# Weighing substitutions in an antibody against an addiction module antidote protein

The target is an addiction module antidote protein from an unclassified Bradyrhizobium: MTKRFSPVVPSQLANELNEAFESAEARTICRAIGKALDNFNISEVAREAGLQRTSIYRAFGNERLPNFSTVLGVLTAMGLEIRVVPRRRRKQSPTF

The starting binder is an antibody Fv: VH: QVELVQSGAEVKKPGESLKISCKGSGYDSSDVTLGWVRQAPGKGLEWMGIIDPDDGSTRYSPSFQGQVTISADKSISTAYLQWSSLKASDTAMYYCATFDRLIRILTYWGQGTLVTVSS VL: DIALTQPASVSGSPGQSITISCTGTSSDIGDDNGASWYQQHPGKAPKLMIYDNSIRASGVSNRFSGSKSGNTASLTISGLQAEDEADYYCSSYVHSTRIYVFGGGTKLTVL

In silico complex, binder last:
Amino acid sequence: MTKRFSPVVPSQLANELNEAFESAEARTICRAIGKALDNFNISEVAREAGLQRTSIYRAFGNERLPNFSTVLGVLTAMGLEIRVVPRRRRKQSPTF
Amino acid sequence: QVELVQSGAEVKKPGESLKISCKGSGYDSSDVTLGWVRQAPGKGLEWMGIIDPDDGSTRYSPSFQGQVTISADKSISTAYLQWSSLKASDTAMYYCATFDRLIRILTYWGQGTLVTVSS
Amino acid sequence: DIALTQPASVSGSPGQSITISCTGTSSDIGDDNGASWYQQHPGKAPKLMIYDNSIRASGVSNRFSGSKSGNTASLTISGLQAEDEADYYCSSYVHSTRIYVFGGGTKLTVL
Repeated sequence: MTKRFSPVVPSQLANELNEAFESAEARTICRAIGKALDNFNISEVAREAGLQRTSIYRAFGNERLPNFSTVLGVLTAMGLEIRVVPRRRRKQSPTF
Repeated sequence: QVELVQSGAEVKKPGESLKISCKGSGYDSSDVTLGWVRQAPGKGLEWMGIIDPDDGSTRYSPSFQGQVTISADKSISTAYLQWSSLKASDTAMYYCATFDRLIRILTYWGQGTLVTVSS
Repeated sequence: DIALTQPASVSGSPGQSITISCTGTSSDIGDDNGASWYQQHPGKAPKLMIYDNSIRASGVSNRFSGSKSGNTASLTISGLQAEDEADYYCSSYVHSTRIYVFGGGTKLTVL
């Protein structure tokens, strides 16, 4: 019987990607998704997202920013969902 | 333009240590995975493993796990392949190459480093 | 060691077409990650020719084409030329173990 690698634990995957999302930098986020895809079958992700494999290559491999629908489709195929929360950074009150 | 330049040929005796290098240019080290490939004289290609130079994480072929050490120094864009104790069976050409982790291919190749291990 | 089976050698005459096979399992070639092909001339580093089963790498002649059916990938070289004489390696990524595998290689002789 061949030993198989499993995808990372879903909560660990979410934590790693959430760190990238905290940067609020699209290239950083897409790069992190690209690295996380190392643990996935790209053909299966593409099929579930309704994308061609080459669309995933362009979105996450060559520094070109994808459409949001592509990002959302891939995250959903990875078993993730997006939630919006308030930023936790300290804010200064306006000064008059 | 990506370029990989490997260290020069080595002639060693069994039991000696060795560290060969692969210096890259023309890419951002945070975007590149590097792999090592062995080719024994007159034989085929064997994938040895890869390293992400940015965080130092490695993945080895089961055939090479525990037999070699892959490492990197991202400050000089250099990856290394290292033996603590060479065997005659380590005689081979060693290539480094860039590994595209999305497409899963080896794209840009170094010129190779010939390692000869003989008594 | 090597999970992918290629013929040890093939030959053809200039102008002919030849096909090199690469047979694996459902865990490698039969997986949806795509097969790749590398050309290696004597004394040189390998060169990527085909990836994702059938996509030619940049600068590769359209005389080279690839396909996959089930657990077998195929490289076809049409209009055979003397410079095509080389060793050819197929490869596959094994998703379940995340390792990369080469076939044993095929020596192409142009007679």

The site spans target helix residues R31, G34, K35, L37, D38, N39, I42, S43, R47, R53, T54, I56, Y57 and F60, and loop residues F5, P7, F40, N41, G61, N62 and E63. Binder residues carry H: for the heavy chain or L: for the light chain, while target residues have no prefix. Numbering is sequential along each chain.

All structures and outcomes here are computed rather than measured, so they may be mistaken. Each trial modifies the best design so far, the incumbent, and is compared with it.

## Trial 1

Q: What does H:R104Y do in CDR-H3?

A: It is predicted to be very harmful. The arginine hydrogen-bonds to the backbone of L37 and rests against I42, whereas the variant cannot be placed reliably on the target. A rigid ring probably cannot reproduce arginine's flexible reach to that backbone.

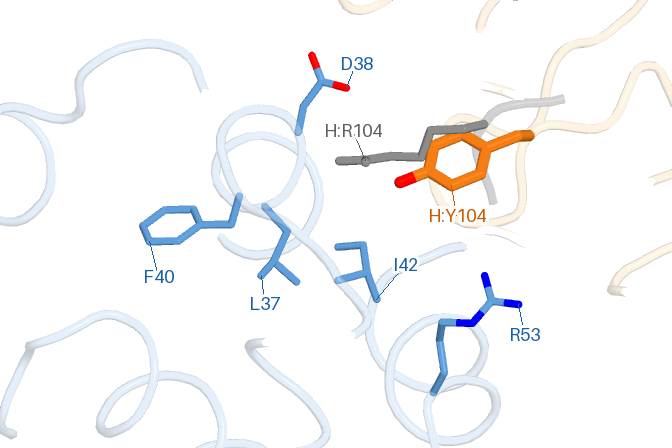
H:R104Y near L37, D38 and I42, with the old side chain gray, the new one orange and target residues blue. In every panel, a dashed line is a polar contact in that particular model; the description keeps to bonds found in a majority of the models.

## Trial 2

Q: How does H:S30G, in CDR-H1, fare?

A: It is predicted to be harmless, but brings no gain and is not kept. Serine only grazes R31, so little seems lost when glycine makes no lasting contact.

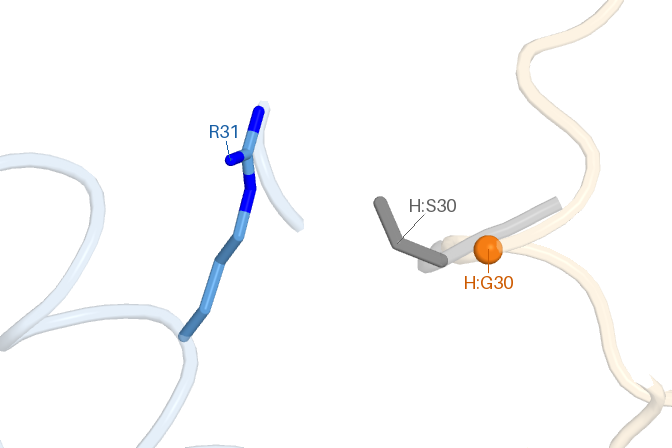
H:S30G beside target R31.

## Trial 3

Q: What follows from L:H95L + L:R98Q in CDR-L3?

A: The pair is about level by the score, and the incumbent stays. Leucine loses histidine's hydrogen bonds to the F40 and N41 backbone but lies against both residues and N39. Glutamine trades the D38 salt bridge for a hydrogen bond to its backbone and still bonds to N39, while H:L102 gains contact with G34. These exchanges may cancel out.

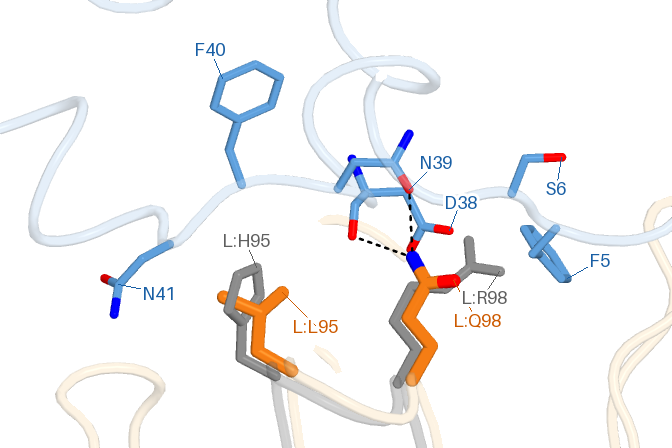
L:H95L + L:R98Q with target D38, N39, F40 and N41.

## Trial 4

Q: How does H:R101E + L:R98L, in CDR-H3 and CDR-L3, compare?

A: The calculation strongly disfavors it. In the incumbent, H:R101 brushes D38, while L:R98 forms a salt bridge with D38 and a hydrogen bond with N39. The variant has no dependable modelled complex. Removing two positive charges and adding a negative one near D38 is a plausible cause, though neither substitution is isolated.

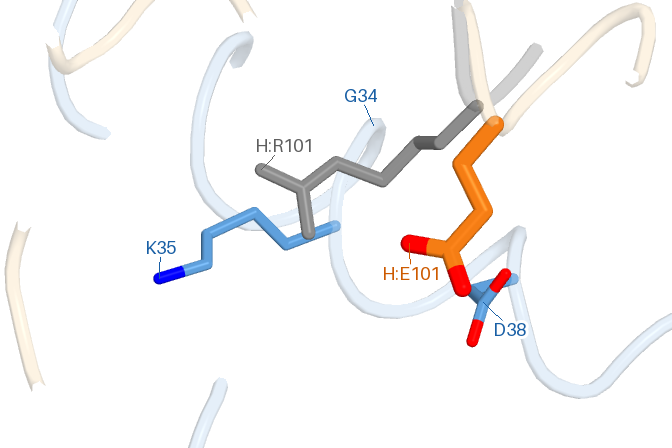
H:R101E laid onto the earlier design's pose, near target G34, K35 and D38.

## Trial 5

Q: What is the effect of L:D31Y in CDR-L1?

A: Predicted binding hardly changes, and the aspartate stays. Tyrosine leans on N41 instead of hydrogen-bonding to it, and L:D32 loses its packing against S43. The new contact may roughly offset those losses.

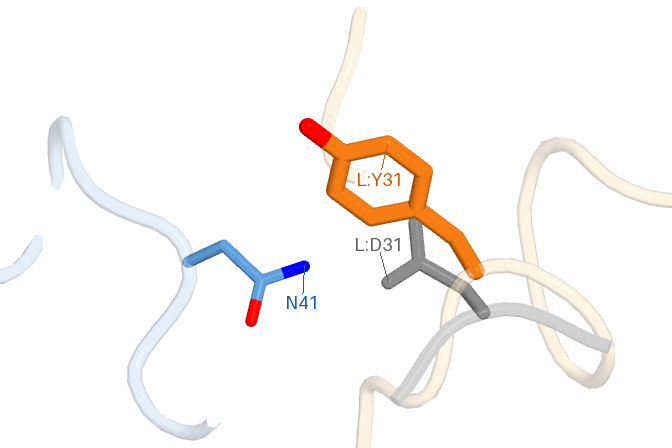
L:D31Y beside target N41.

## Trial 6

Q: What happens with H:R104V + L:N33I, in CDR-H3 and CDR-L1?

A: The pair is predicted to diminish binding sharply, and no trustworthy structure emerges. Valine is short and cannot supply arginine's side-chain hydrogen bond to the L37 backbone. L:N33 skims N41, I42, S43 and R53, so a hydrophobic replacement in that largely polar setting may also contribute.

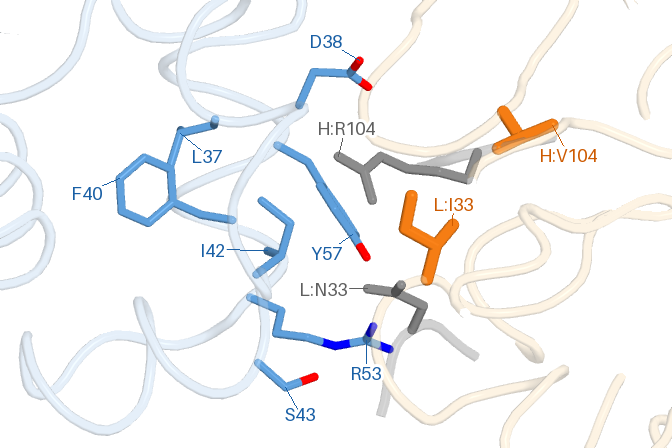
H:R104V + L:N33I with target L37, I42, S43 and R53.

## Trial 7

Q: Where does H:I103L, in CDR-H3, rank?

A: It is far inferior by the score. Isoleucine sits against Y57, and the leucine variant finds no convincing placement. Both side chains are hydrophobic and equal in size, so the contacts do not explain the drop.

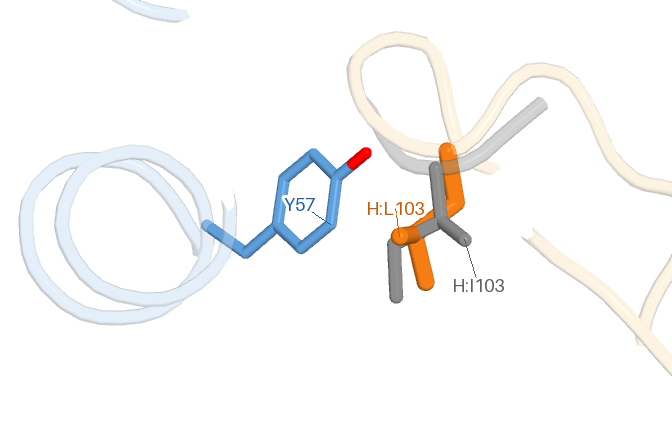
H:I103L beside target Y57.

## Trial 8

Q: What comes of H:R104F + L:N33W, in CDR-H3 and CDR-L1?

A: It is heavily disfavored by the calculation, with the binding geometry left uncertain. Phenylalanine cannot replace arginine's hydrogen bond to L37, and tryptophan may crowd the space near S43 and R53. Their separate effects are unknown.

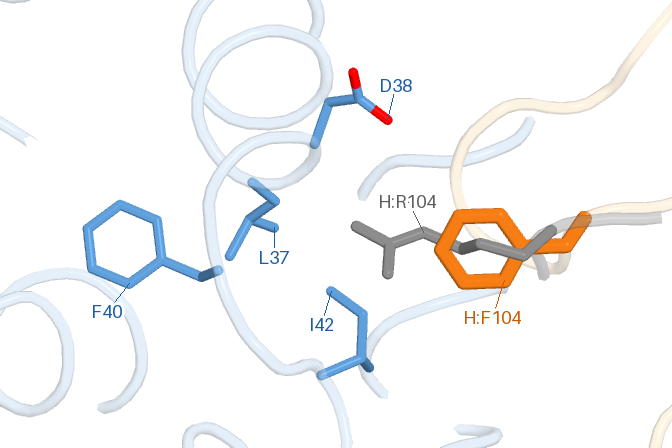
H:R104F near target L37, D38, F40 and I42.

## Trial 9

Q: How does L:G34V, in CDR-L1, fare?

A: It is predicted to boost binding greatly, and this variant becomes the incumbent. Glycine scarcely reaches R53, whereas valine presses against it. Elsewhere, H:L102 meets I56, and L:D32 gains a salt bridge to R47 and a hydrogen bond to N41 as L:D31 loses its own. Valine may both fill a gap and steady a flexible loop.

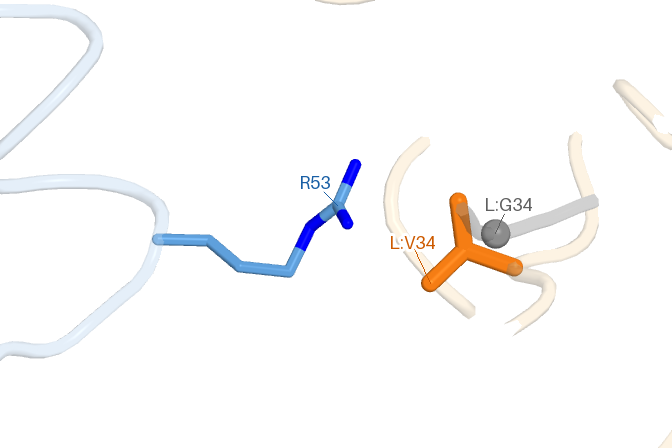
L:G34V beside target R53.

## Trial 10

Q: What does L:V34D + L:H95D do in CDR-L1 and CDR-L3?

A: The combination is predicted to be severely harmful. In the incumbent, L:V34 contacts R53, while L:H95 rests on F5 and N41 and hydrogen-bonds to the latter. The variant cannot be positioned with confidence. Aspartates are costly to bury and may replace that packing poorly, even with positive R53 nearby.

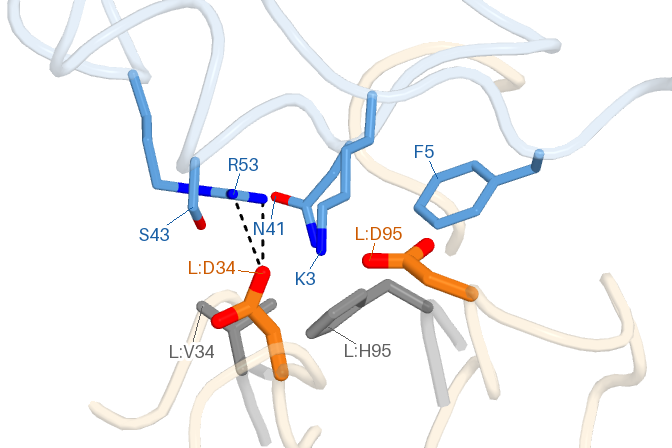
L:V34D + L:H95D with target F5, N41 and R53.

## Trial 11

Q: How does H:R59N, in CDR-H2, compare?

A: It is inferior by the score and is dropped. The salt bridge to D38 disappears, asparagine only brushes T2 and K3, and the binder shifts on the target. That charge pair probably helps set the binder's orientation.

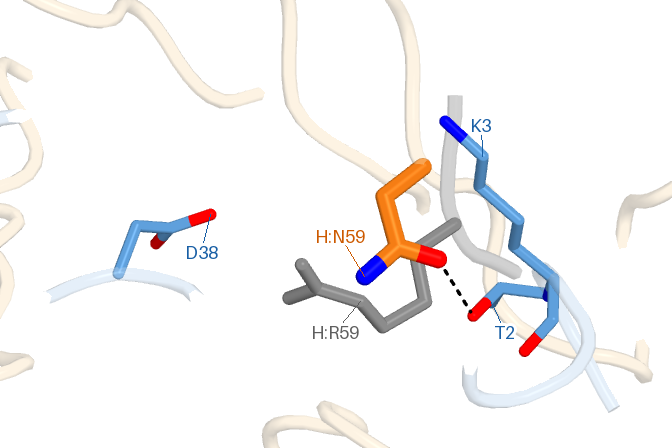
H:R59N with target T2, K3 and D38.

## Trial 12

Q: What follows from H:I103K + H:L106A in CDR-H3?

A: The pair is predicted to be helpful, and both substitutions join the incumbent. Lysine preserves the packing against Y57, presumably through its long hydrocarbon stem, and neither H:L106 nor H:A106 has a stable target contact. H:D28 gains a salt bridge to R31, H:R101 settles against K35, and H:L102 meets G34. The loop may sit differently, but neither substitution can be credited alone.

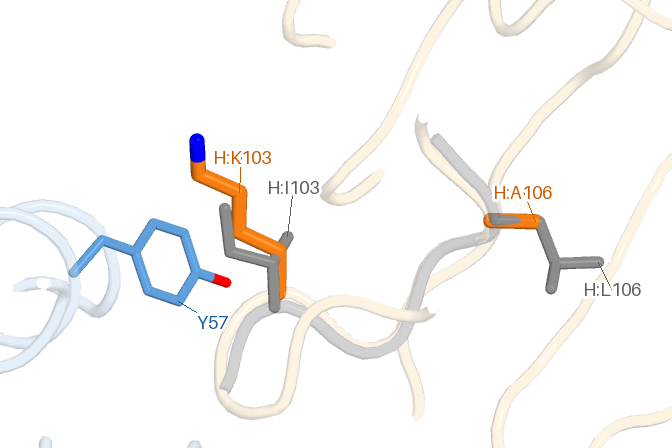
H:I103K + H:L106A with target Y57.

## Trial 13

Q: What is the effect of L:R98K in CDR-L3?

A: The calculation has no real preference, so arginine remains. Arginine contacts F5, hydrogen-bonds to N39 and pairs with D38, while lysine merely skims P7 and N39. New packing of L:H95 against F40 may compensate, or those bonds may contribute little.

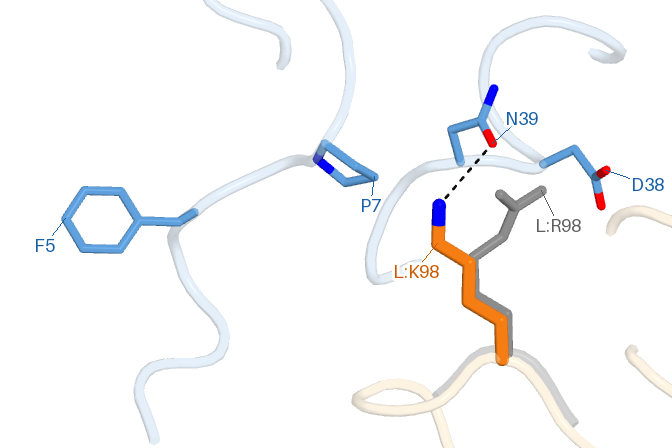
L:R98K with target F5, P7, D38 and N39.

## Trial 14

Q: Where does H:D28E, in CDR-H1, rank?

A: It roughly ties by the score and is not adopted. The longer glutamate gives up the R31 salt bridge for a glancing contact, which suggests that this bridge matters little.

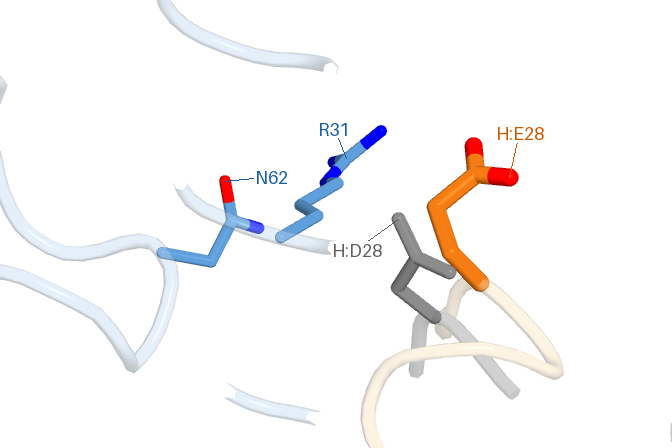
H:D28E with target R31 and N62.

## Trial 15

Q: What happens with H:T33S + H:S57E, in CDR-H1 and CDR-H2?

A: Together they are predicted to be harmless, and the incumbent stands. Neither position holds a consistent target contact before or after, which fits the result, although H:R101 loses its packing against K35.

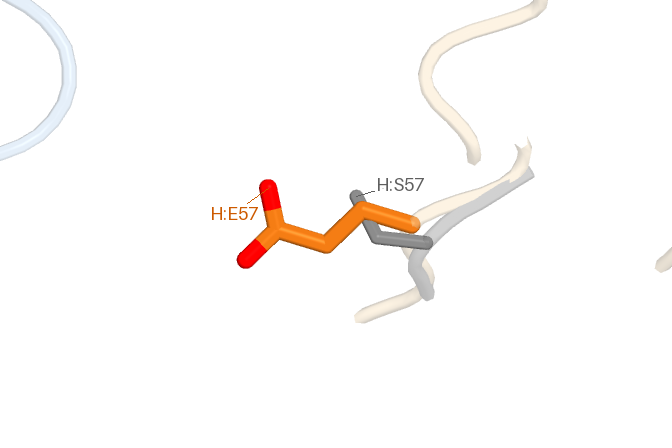
H:S57E, with no target residue close enough to be drawn.

## Trial 16

Q: What does H:D31Y do in CDR-H1?

A: It is favored by the calculation and enters the incumbent. The aspartate, paired with R31 in the starting design, by now hydrogen-bonds to N62. Tyrosine keeps a bond to N62 and also lies against R31, G61 and N62. H:S30 gains packing with R31 and H:D54 with K35, and the H:L102 backbone bonds to R53. The broader contact apparently outweighs losing the H:D28 bridge to R31 and the H:R104 contact with I42.

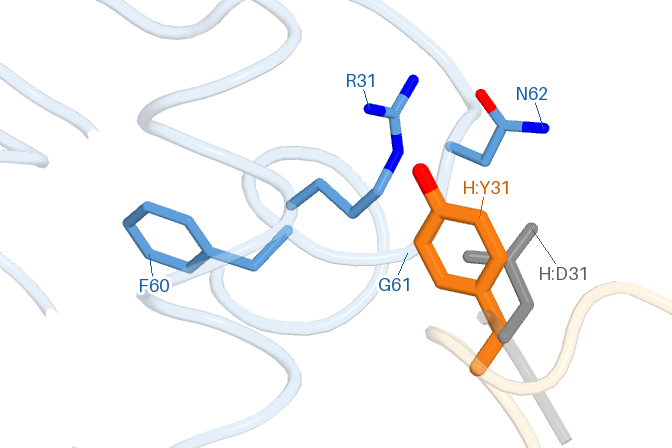
H:D31Y with target R31, F60, G61 and N62.

## Trial 17

Q: How does H:S30D, in CDR-H1, compare?

A: It is predicted to leave binding about the same, so serine stays. Aspartate keeps the R31 packing and adds salt bridges to R31 and K35, while H:D28 regains its bridge to R31. The cost of stripping water from these charges may cancel their attraction.

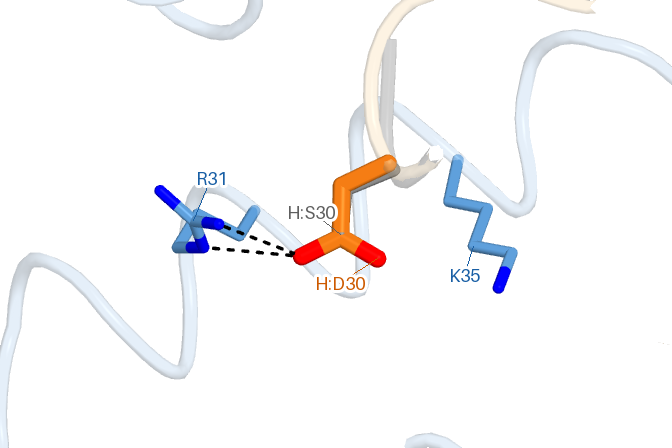
H:S30D with target R31 and K35.

## The final design

The best design carries L:G34V + H:I103K + H:L106A + H:D31Y. It is far superior to the start by the score, and its interface is predicted with confidence.

Its sequence is: VH: QVELVQSGAEVKKPGESLKISCKGSGYDSSYVTLGWVRQAPGKGLEWMGIIDPDDGSTRYSPSFQGQVTISADKSISTAYLQWSSLKASDTAMYYCATFDRLKRIATYWGQGTLVTVSS VL: DIALTQPASVSGSPGQSITISCTGTSSDIGDDNVASWYQQHPGKAPKLMIYDNSIRASGVSNRFSGSKSGNTASLTISGLQAEDEADYYCSSYVHSTRIYVFGGGTKLTVL

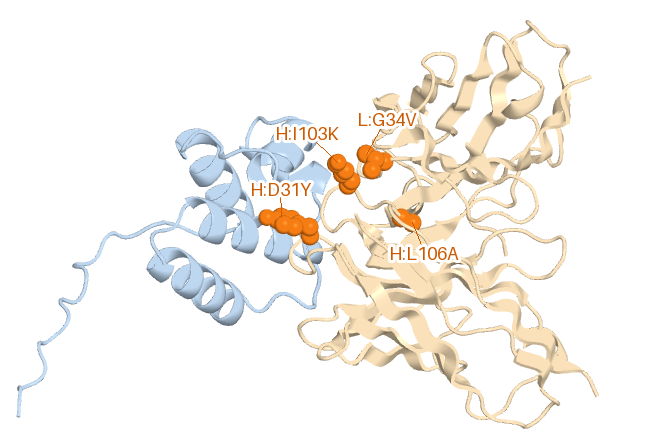
The whole final complex, with the target pale blue, the binder pale orange and side chains that differ from the start as orange spheres.

## What this target wants

The predictions favor close packing on the target's helices: hydrophobic H:L102 against G34, L37, Y57 and F60, and a compact valine at L:34 against R53. At H:31 they favor tyrosine, which both covers the surface from R31 to N62 and supplies a hydrogen bond. Y57 accepts isoleucine at H:103, or lysine when accompanied by H:L106A.

Around that packing, the favored design matches charges. H:R59, H:R101 and H:R104 pair with D38, and H:R104 also reaches the backbone of L37, D38 and F40. Acidic H:D54, L:D32 and L:D52 meet K35, R47 and R53, respectively. H:28, H:30 and L:31 appear more tolerant, as do L:95 and L:98 for some replacements, and extra salt bridges at R31 bring no clear predicted gain.

The predictions argue against aromatic or short hydrophobic residues at H:104, asparagine at H:59 and leucine at H:103. They also disfavor H:R101E + L:R98L and L:V34D + L:H95D, although these are judged only as pairs.